The target was large ribosomal subunit protein bL27 from Pseudomonadota.

Target sequence: MGVKAYGNELIPAGSIIVRQRGTKFHAGDNVGMGKDHTLFAKIDGYVEFKTKGALNRKTVSIRPYTGSEE

Starting minibinder sequence: SLYGYEPAAAIITIEDGKVVVRMFFMDKKGNPALRTVSAPKTDLELIYRKVRLYVKDPEDVEDIMRNVEKLVANQ

The predicted pose of the binder on its target:
Amino acid sequence: MGVKAYGNELIPAGSIIVRQRGTKFHAGDNVGMGKDHTLFAKIDGYVEFKTKGALNRKTVSIRPYTGSEE
Amino acid sequence: SLYGYEPAAAIITIEDGKVVVRMFFMDKKGNPALRTVSAPKTDLELIYRKVRLYVKDPEDVEDIMRNVEKLVANQ
């Protein structure tokens, strides 16, 4: 299936995740929120967009890069 | 137009002295489509022009650029 937009892209710690109007992402694992409600990656890793919880909340998390999958 | 959809999210990074903006769109089928642009972090006008290739809503462009500027300033 053609959904491969973020699965293999490594982003560095400190990357900013901008939420757009009409799409609300909650901070998931390894994602922090700044004073201005900007989400950022706490660690290097692969970004994952998931829906979870009883309210179907869209969540962005960072999956840690292990370095051993070369 | 299809490529005039509002991005669901933009991920902004600094990589090797460059601003990289990854723009995540949802197509008609609900599948994400990724557009990535980059420019030297010293050339915000270039990033602006490249983001404008894919994002048509001025409010979305402004939001992306505001966060680009913040990230660059925090370097």

All structures and binding changes described here were computed predictions, not measurements.

## Mutant 1: D60N and L71M

In the binder's second helix, D60 lay against target Q20 and L71 against target I16. Binding was modelled for D60N with L71M, which neither helped nor hurt appreciably. Both contacts survived, and N60 added a hydrogen bond to the backbone of target R21. These conservative swaps apparently did much the same job, and the starting design remained the template.

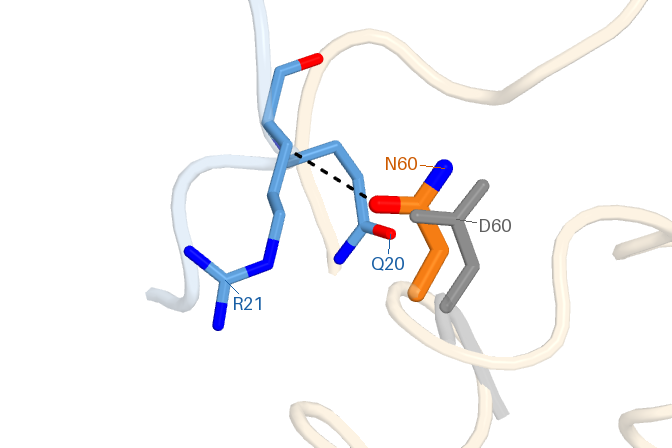
D60N beside target Q20 and R21, with the old side chain gray, the new one orange and target residues blue. Here and below, any dashes link polar atoms that lie close in one sampled model; some don't hold up in repeat predictions, and the text doesn't count them.

## Mutant 2: A8S and I12W

In the binder's first strand, A8 grazed target V18, Q20, T23 and F25, while I12 touched target V18 and paired its backbone with target I16. The A8S/I12W mutant was predicted to bind far worse. It could not be placed reliably on the target, though tryptophan's bulk may have disrupted the strand pairing.

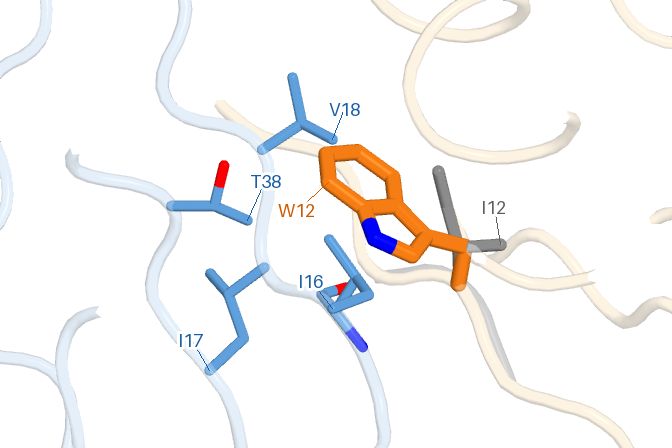
I12W laid onto the template's pose, near target I16, I17, V18 and T38.

## Mutant 3: Y3E and I11W

Binder loop residue Y3 had no lasting target contact, whereas first-strand I11 nestled against target I17 and V47. Given Y3E and I11W, the mutant was expected to fall far short of the template in binding. No dependable binding arrangement emerged. Tryptophan was plausibly too large for that hydrophobic patch, but Y3E was not tested separately.

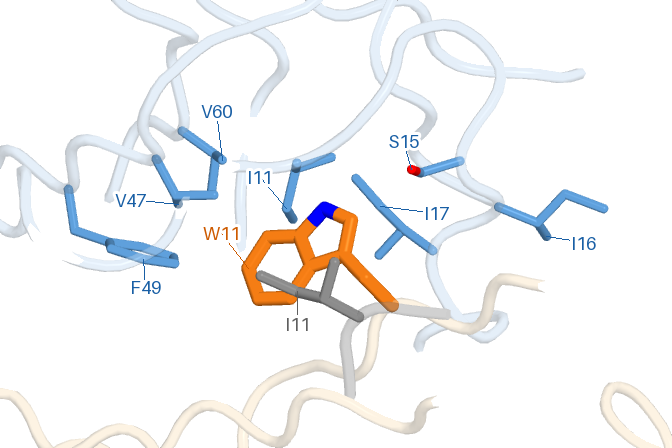
I11W among target I11, I17, V47, F49 and V60.

## Mutant 4: A9L and M23L

The binder received A9L in the first strand, where alanine touched target F25 and F49, and M23L in the second, where methionine made no consistent contact. The predicted outcome for binding was a large improvement. L9 kept both phenylalanines and reached target I17, while L23 only brushed target Q20 and binder I12 lost target V18. Fuller occupation of the hydrophobic pocket by L9 seemed the likeliest reason, although L23 could have contributed. This mutant became the template.

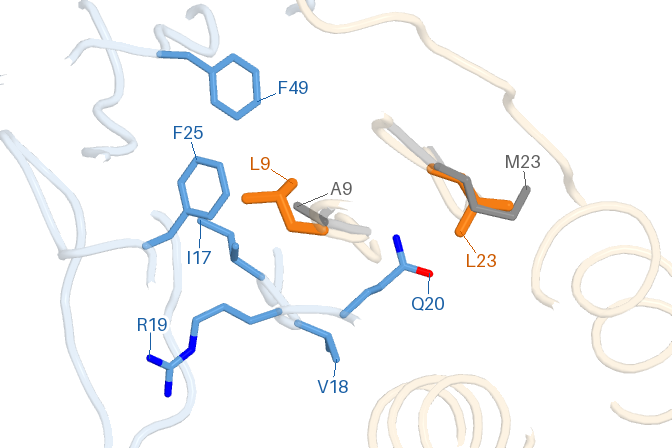
A9L and M23L with target I17, Q20, F25 and F49.

## Mutant 5: E6D and I11M

On the binder's first strand, E6 had no regular partner, and I11 met the target's own I11, I17 and V47. Binding was computed for E6D with I11M, which hurt it. M11 retained those neighbors, and D6 gained none. The contacts did not explain the decline, though flexible methionine may have suited the strand less than β-branched isoleucine.

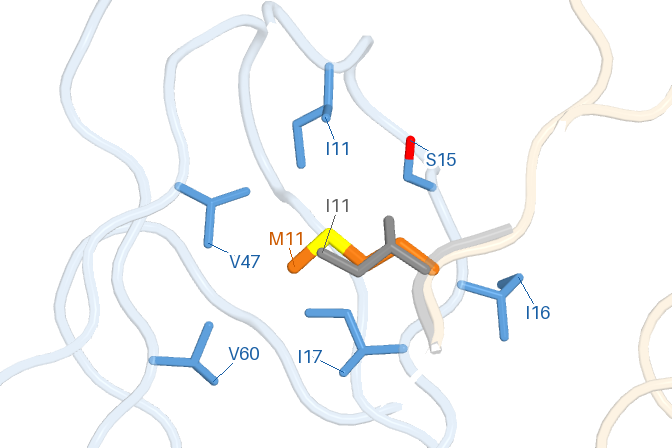
I11M facing target I11, I17 and V47.

## Mutant 6: A8T and L23Y

In the template, binder A8 shared a backbone hydrogen bond with target Q20 and touched target F25, while binder L23 skimmed Q20. The A8T/L23Y mutant was predicted to bind much worse. T8 kept the hydrogen bond but lost F25, and Y23 rested against Q20. Two larger side chains may have crowded this part of the interface.

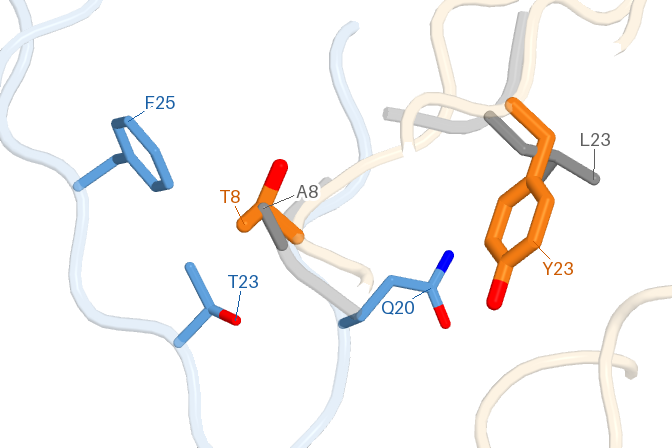
A8T and L23Y around target Q20, T23 and F25.

## Mutant 7: P32V and V55I

P32, in the binder's third strand, contacted target Y6 and F49, and binder loop residue V55 just reached target Q20. Given P32V and V55I, the mutant was expected to surpass the template in binding. V32 held only F49 and I55 still grazed Q20, so the contacts offered no explanation. Valine, which has the backbone NH that proline lacks, may have steadied the strand. Both swaps entered the template.

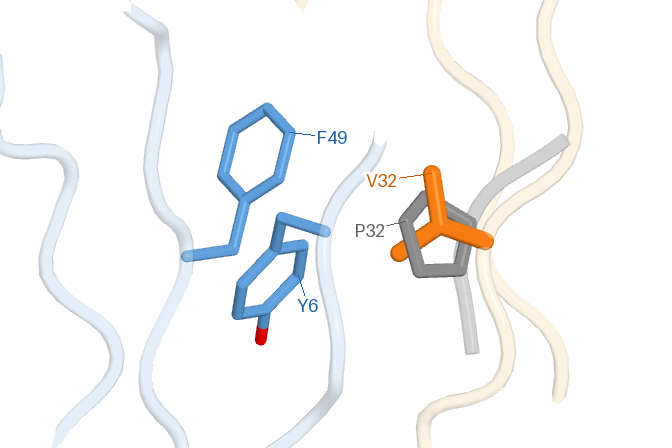
P32V next to target Y6 and F49.

## Mutant 8: A8T and L9S

Binder A8 still paired with target Q20 and touched F25, while binder L9 now sat among target I17, F25, F49 and V60. The swaps were A8T and L9S, and the computed outcome for binding was a steep decline. T8 kept its contacts and added target T23, but S9 reached only F25. Other losses included the salt bridge from binder E59 to target R21. Small, polar serine was probably a poor match for the hydrophobic pocket.

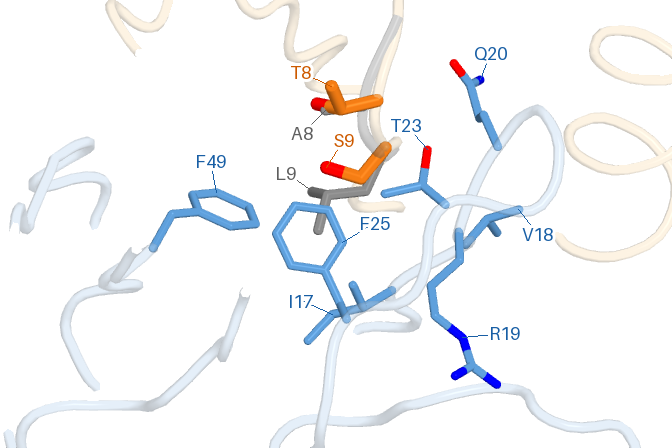
L9S and A8T with target I17, Q20, T23, F25 and F49.

## Mutant 9: R22K and L71Y

R22, in the binder's second strand, lay along target E9 and I11 and formed a salt bridge with E9. Binder L71 touched target I16. Binding was modelled for R22K with L71Y, which weakened it. K22 kept the salt bridge and hydrogen-bonded to the backbone of target L10, but lost target I11. Y71 kept I16 and bonded to the backbone of target G14. The new hydrogen bonds perhaps failed to offset lost packing or tyrosine's bulk.

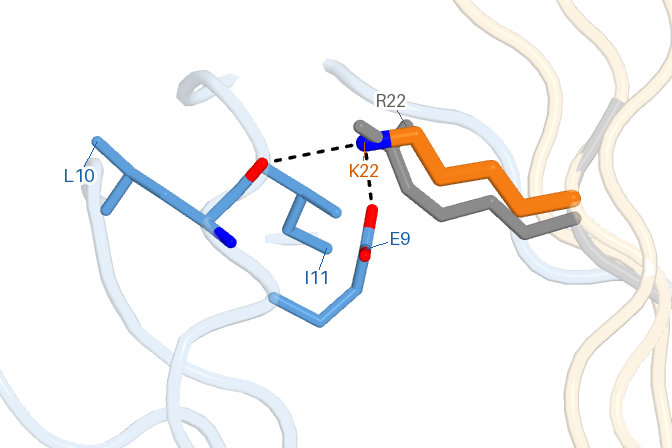
R22K beside target E9, L10 and I11.

## Mutant 10: A10T and L71V

The binder's first-strand A10 paired its backbone with target V18, and its L71 leaned on target I16. The A10T/L71V mutant was predicted to bind worse. Both contacts persisted and T10 hydrogen-bonded to target Q20, but binder D60 lost contacts with target Q20 and R21. Threonine may have competed for Q20, or the shorter valine may have covered I16 less well.

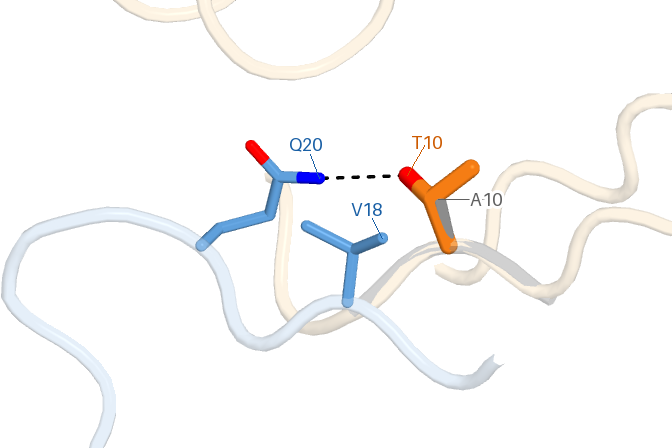
A10T with target V18 and Q20.

## Mutant 11: A8P and L9A

Binder A8 supplied a backbone hydrogen bond with target Q20, and neighboring L9 filled the target's hydrophobic pocket. Given A8P and L9A, the mutant was expected to fall far below the template in binding. P8 touched Q20 without that bond, and A9 met target F25 and F49 but not I17 or V60. Broken strand pairing and an underfilled pocket probably outweighed a new salt bridge from binder E6 to target K58.

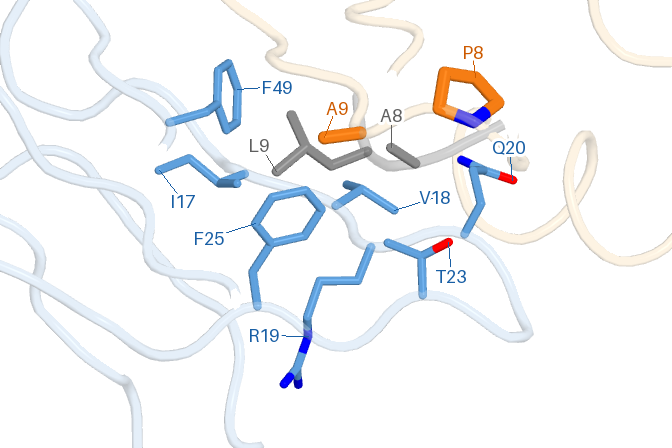
L9A and A8P near target I17, Q20, F25 and F49.

## Mutant 12: A10Y and R22H

The binder received A10Y, where alanine paired with target V18, and R22H, where arginine engaged target E9 and I11. The predicted outcome for binding was a large decline. Y10 kept the pairing and pressed against target V18 and Q20, while binder P7 and D60 lost Q20. H22 kept both neighbors but not the E9 salt bridge. Histidine's usual lack of charge and crowding by tyrosine were both plausible causes.

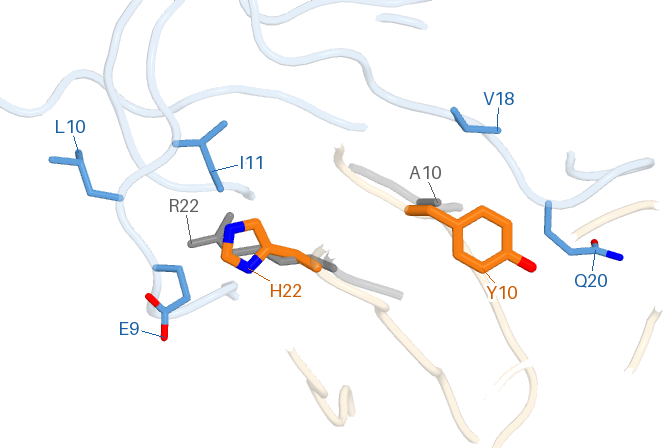
A10Y and R22H with target E9, I11, V18 and Q20.

## Mutant 13: A10L and T13S

On the binder's first strand, A10 met target V18 through its backbone alone, and T13 touched target P12 and S15. Binding was computed for A10L with T13S, which helped it. L10 added side-chain contact with target Q20, and S13 kept P12 while hydrogen-bonding to S15. Binder E15, R22 and F24 gained contacts as A8 and D60 lost some. Leucine may have covered Q20 without tyrosine's bulk, and serine may have let the strand settle. Both swaps joined the template.

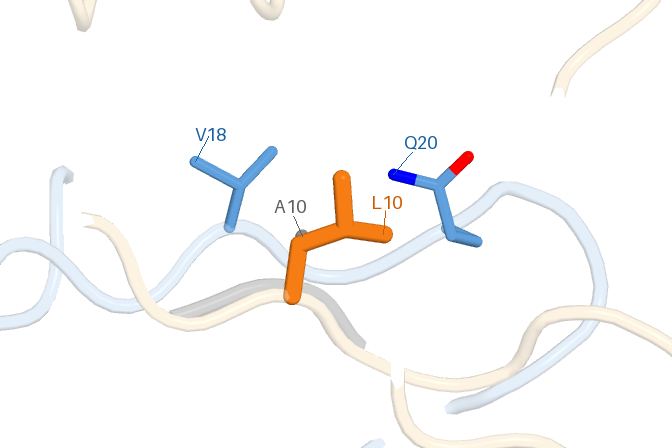
A10L beside target V18 and Q20.

## Mutant 14: L9A and S13T

Binder L9 contacted target I17, F25, F49 and V60, and binder S13 touched target P12 and hydrogen-bonded to S15. The L9A/S13T mutant was predicted to bind far worse. A9 retained only F49, and T13 touched both neighbors without the hydrogen bond. An emptied pocket again seemed the main cause, though the swaps were not separated.

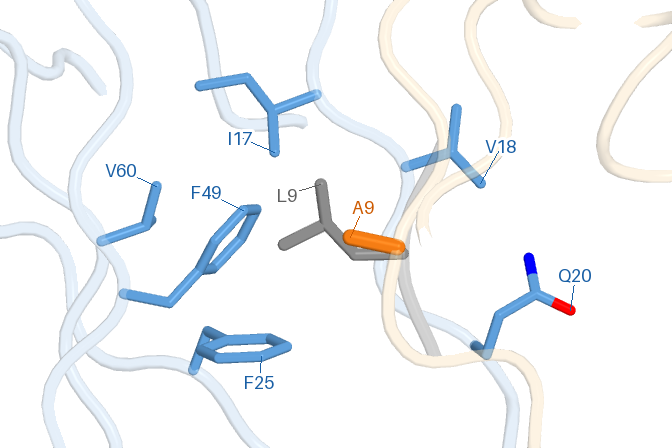
L9A among target I17, F25, F49 and V60.

## Mutant 15: R35P and K70R

The binder's third-strand R35 had no persistent target contact, and its second-helix K70 formed a salt bridge with target D36. Given R35P and K70R, the mutant was expected to fall far short of the template in binding. R70 preserved the bridge, but binder L9 lost target V60 and binder R22 lost contacts with target E9 and L10. P35 gained no partner and may have acted indirectly by distorting the binder's sheet.

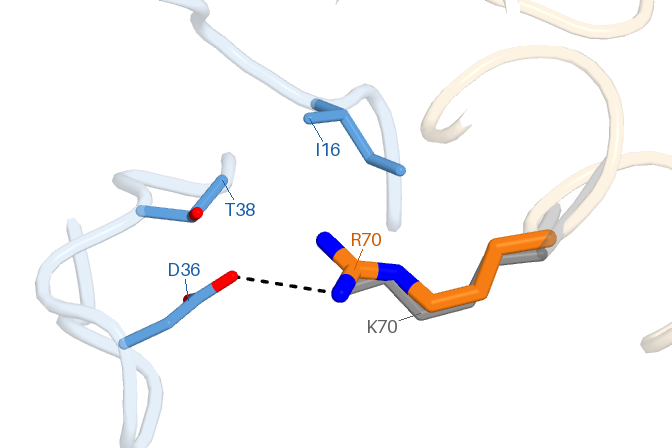
K70R near target I16, D36 and T38.

## Mutant 16: L10P and L46A

The binder swaps were L10P, where leucine paired with target V18 and touched Q20, and L46A, at a first-helix position without stable target contact. The modelled outcome for binding was a decline. P10 touched both target residues and kept a backbone bond with V18, but binder A8 lost its bond with Q20. Proline possibly bent the strand, and A46 may have loosened the fold.

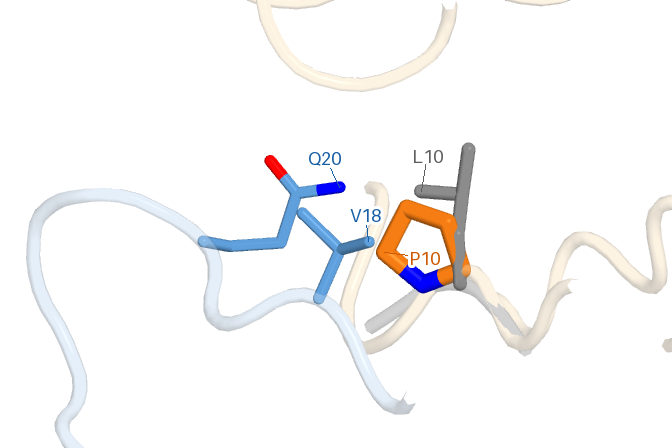
L10P with target V18 and Q20.

## Mutant 17: L9V and D60Q

Binder L9 occupied the target's hydrophobic pocket, and binder D60 now formed a salt bridge with target R21. Binding was modelled for L9V with D60Q, which left it about the same. V9 touched only target F25 and F49, and Q60 merely brushed target Q20 and R21. The contacts did not explain this tolerance, but valine may have kept enough hydrophobic bulk where alanine and serine had not.

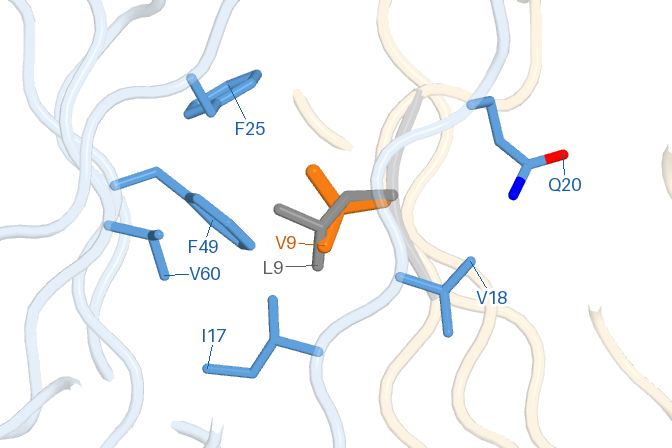
L9V among target I17, F25, F49 and V60.

## What the predictions favored

Mutant 13 was the best design overall and was predicted to bind far better than the start. It carried A9L, A10L, T13S, M23L, P32V and V55I.

Final sequence: SLYGYEPALLIISIEDGKVVVRLFFMDKKGNVALRTVSAPKTDLELIYRKVRLYIKDPEDVEDIMRNVEKLVANQ

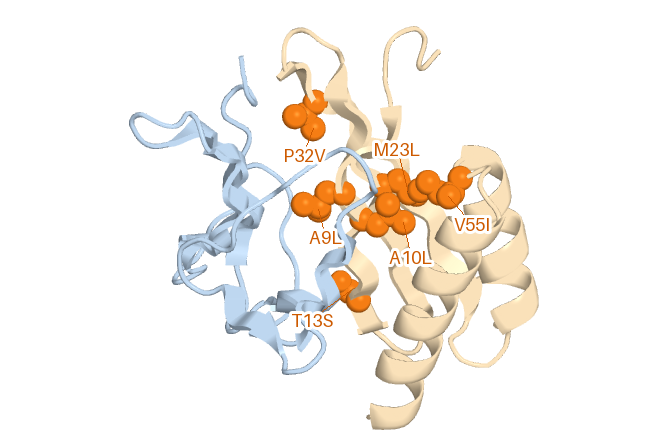
The final complex, with the target pale blue, the binder pale orange and side chains that differ from the start as orange spheres.

The predictions favored a binder strand whose positions 8, 10 and 12 paired with the backbone of target Q20, V18 and I16. Because swaps came in pairs, individual preferences were inferred. The clearest was for leucine, or perhaps valine, at binder position 9, facing target F25 and F49. Around it, the best binder had small A8, aliphatic L10, I11 and I12, and hydrogen-bonding S13. Its V32 and L71 covered hydrophobic target side chains, while its positively charged R22 and K70 met target E9 and D36. Binder position 60 tolerated neutral amides.

The predictions argued against alanine or serine at binder position 9, large aromatics at 10 through 12, and proline within the strands. Extra hydrogen bonds did not reliably help when packing was lost elsewhere.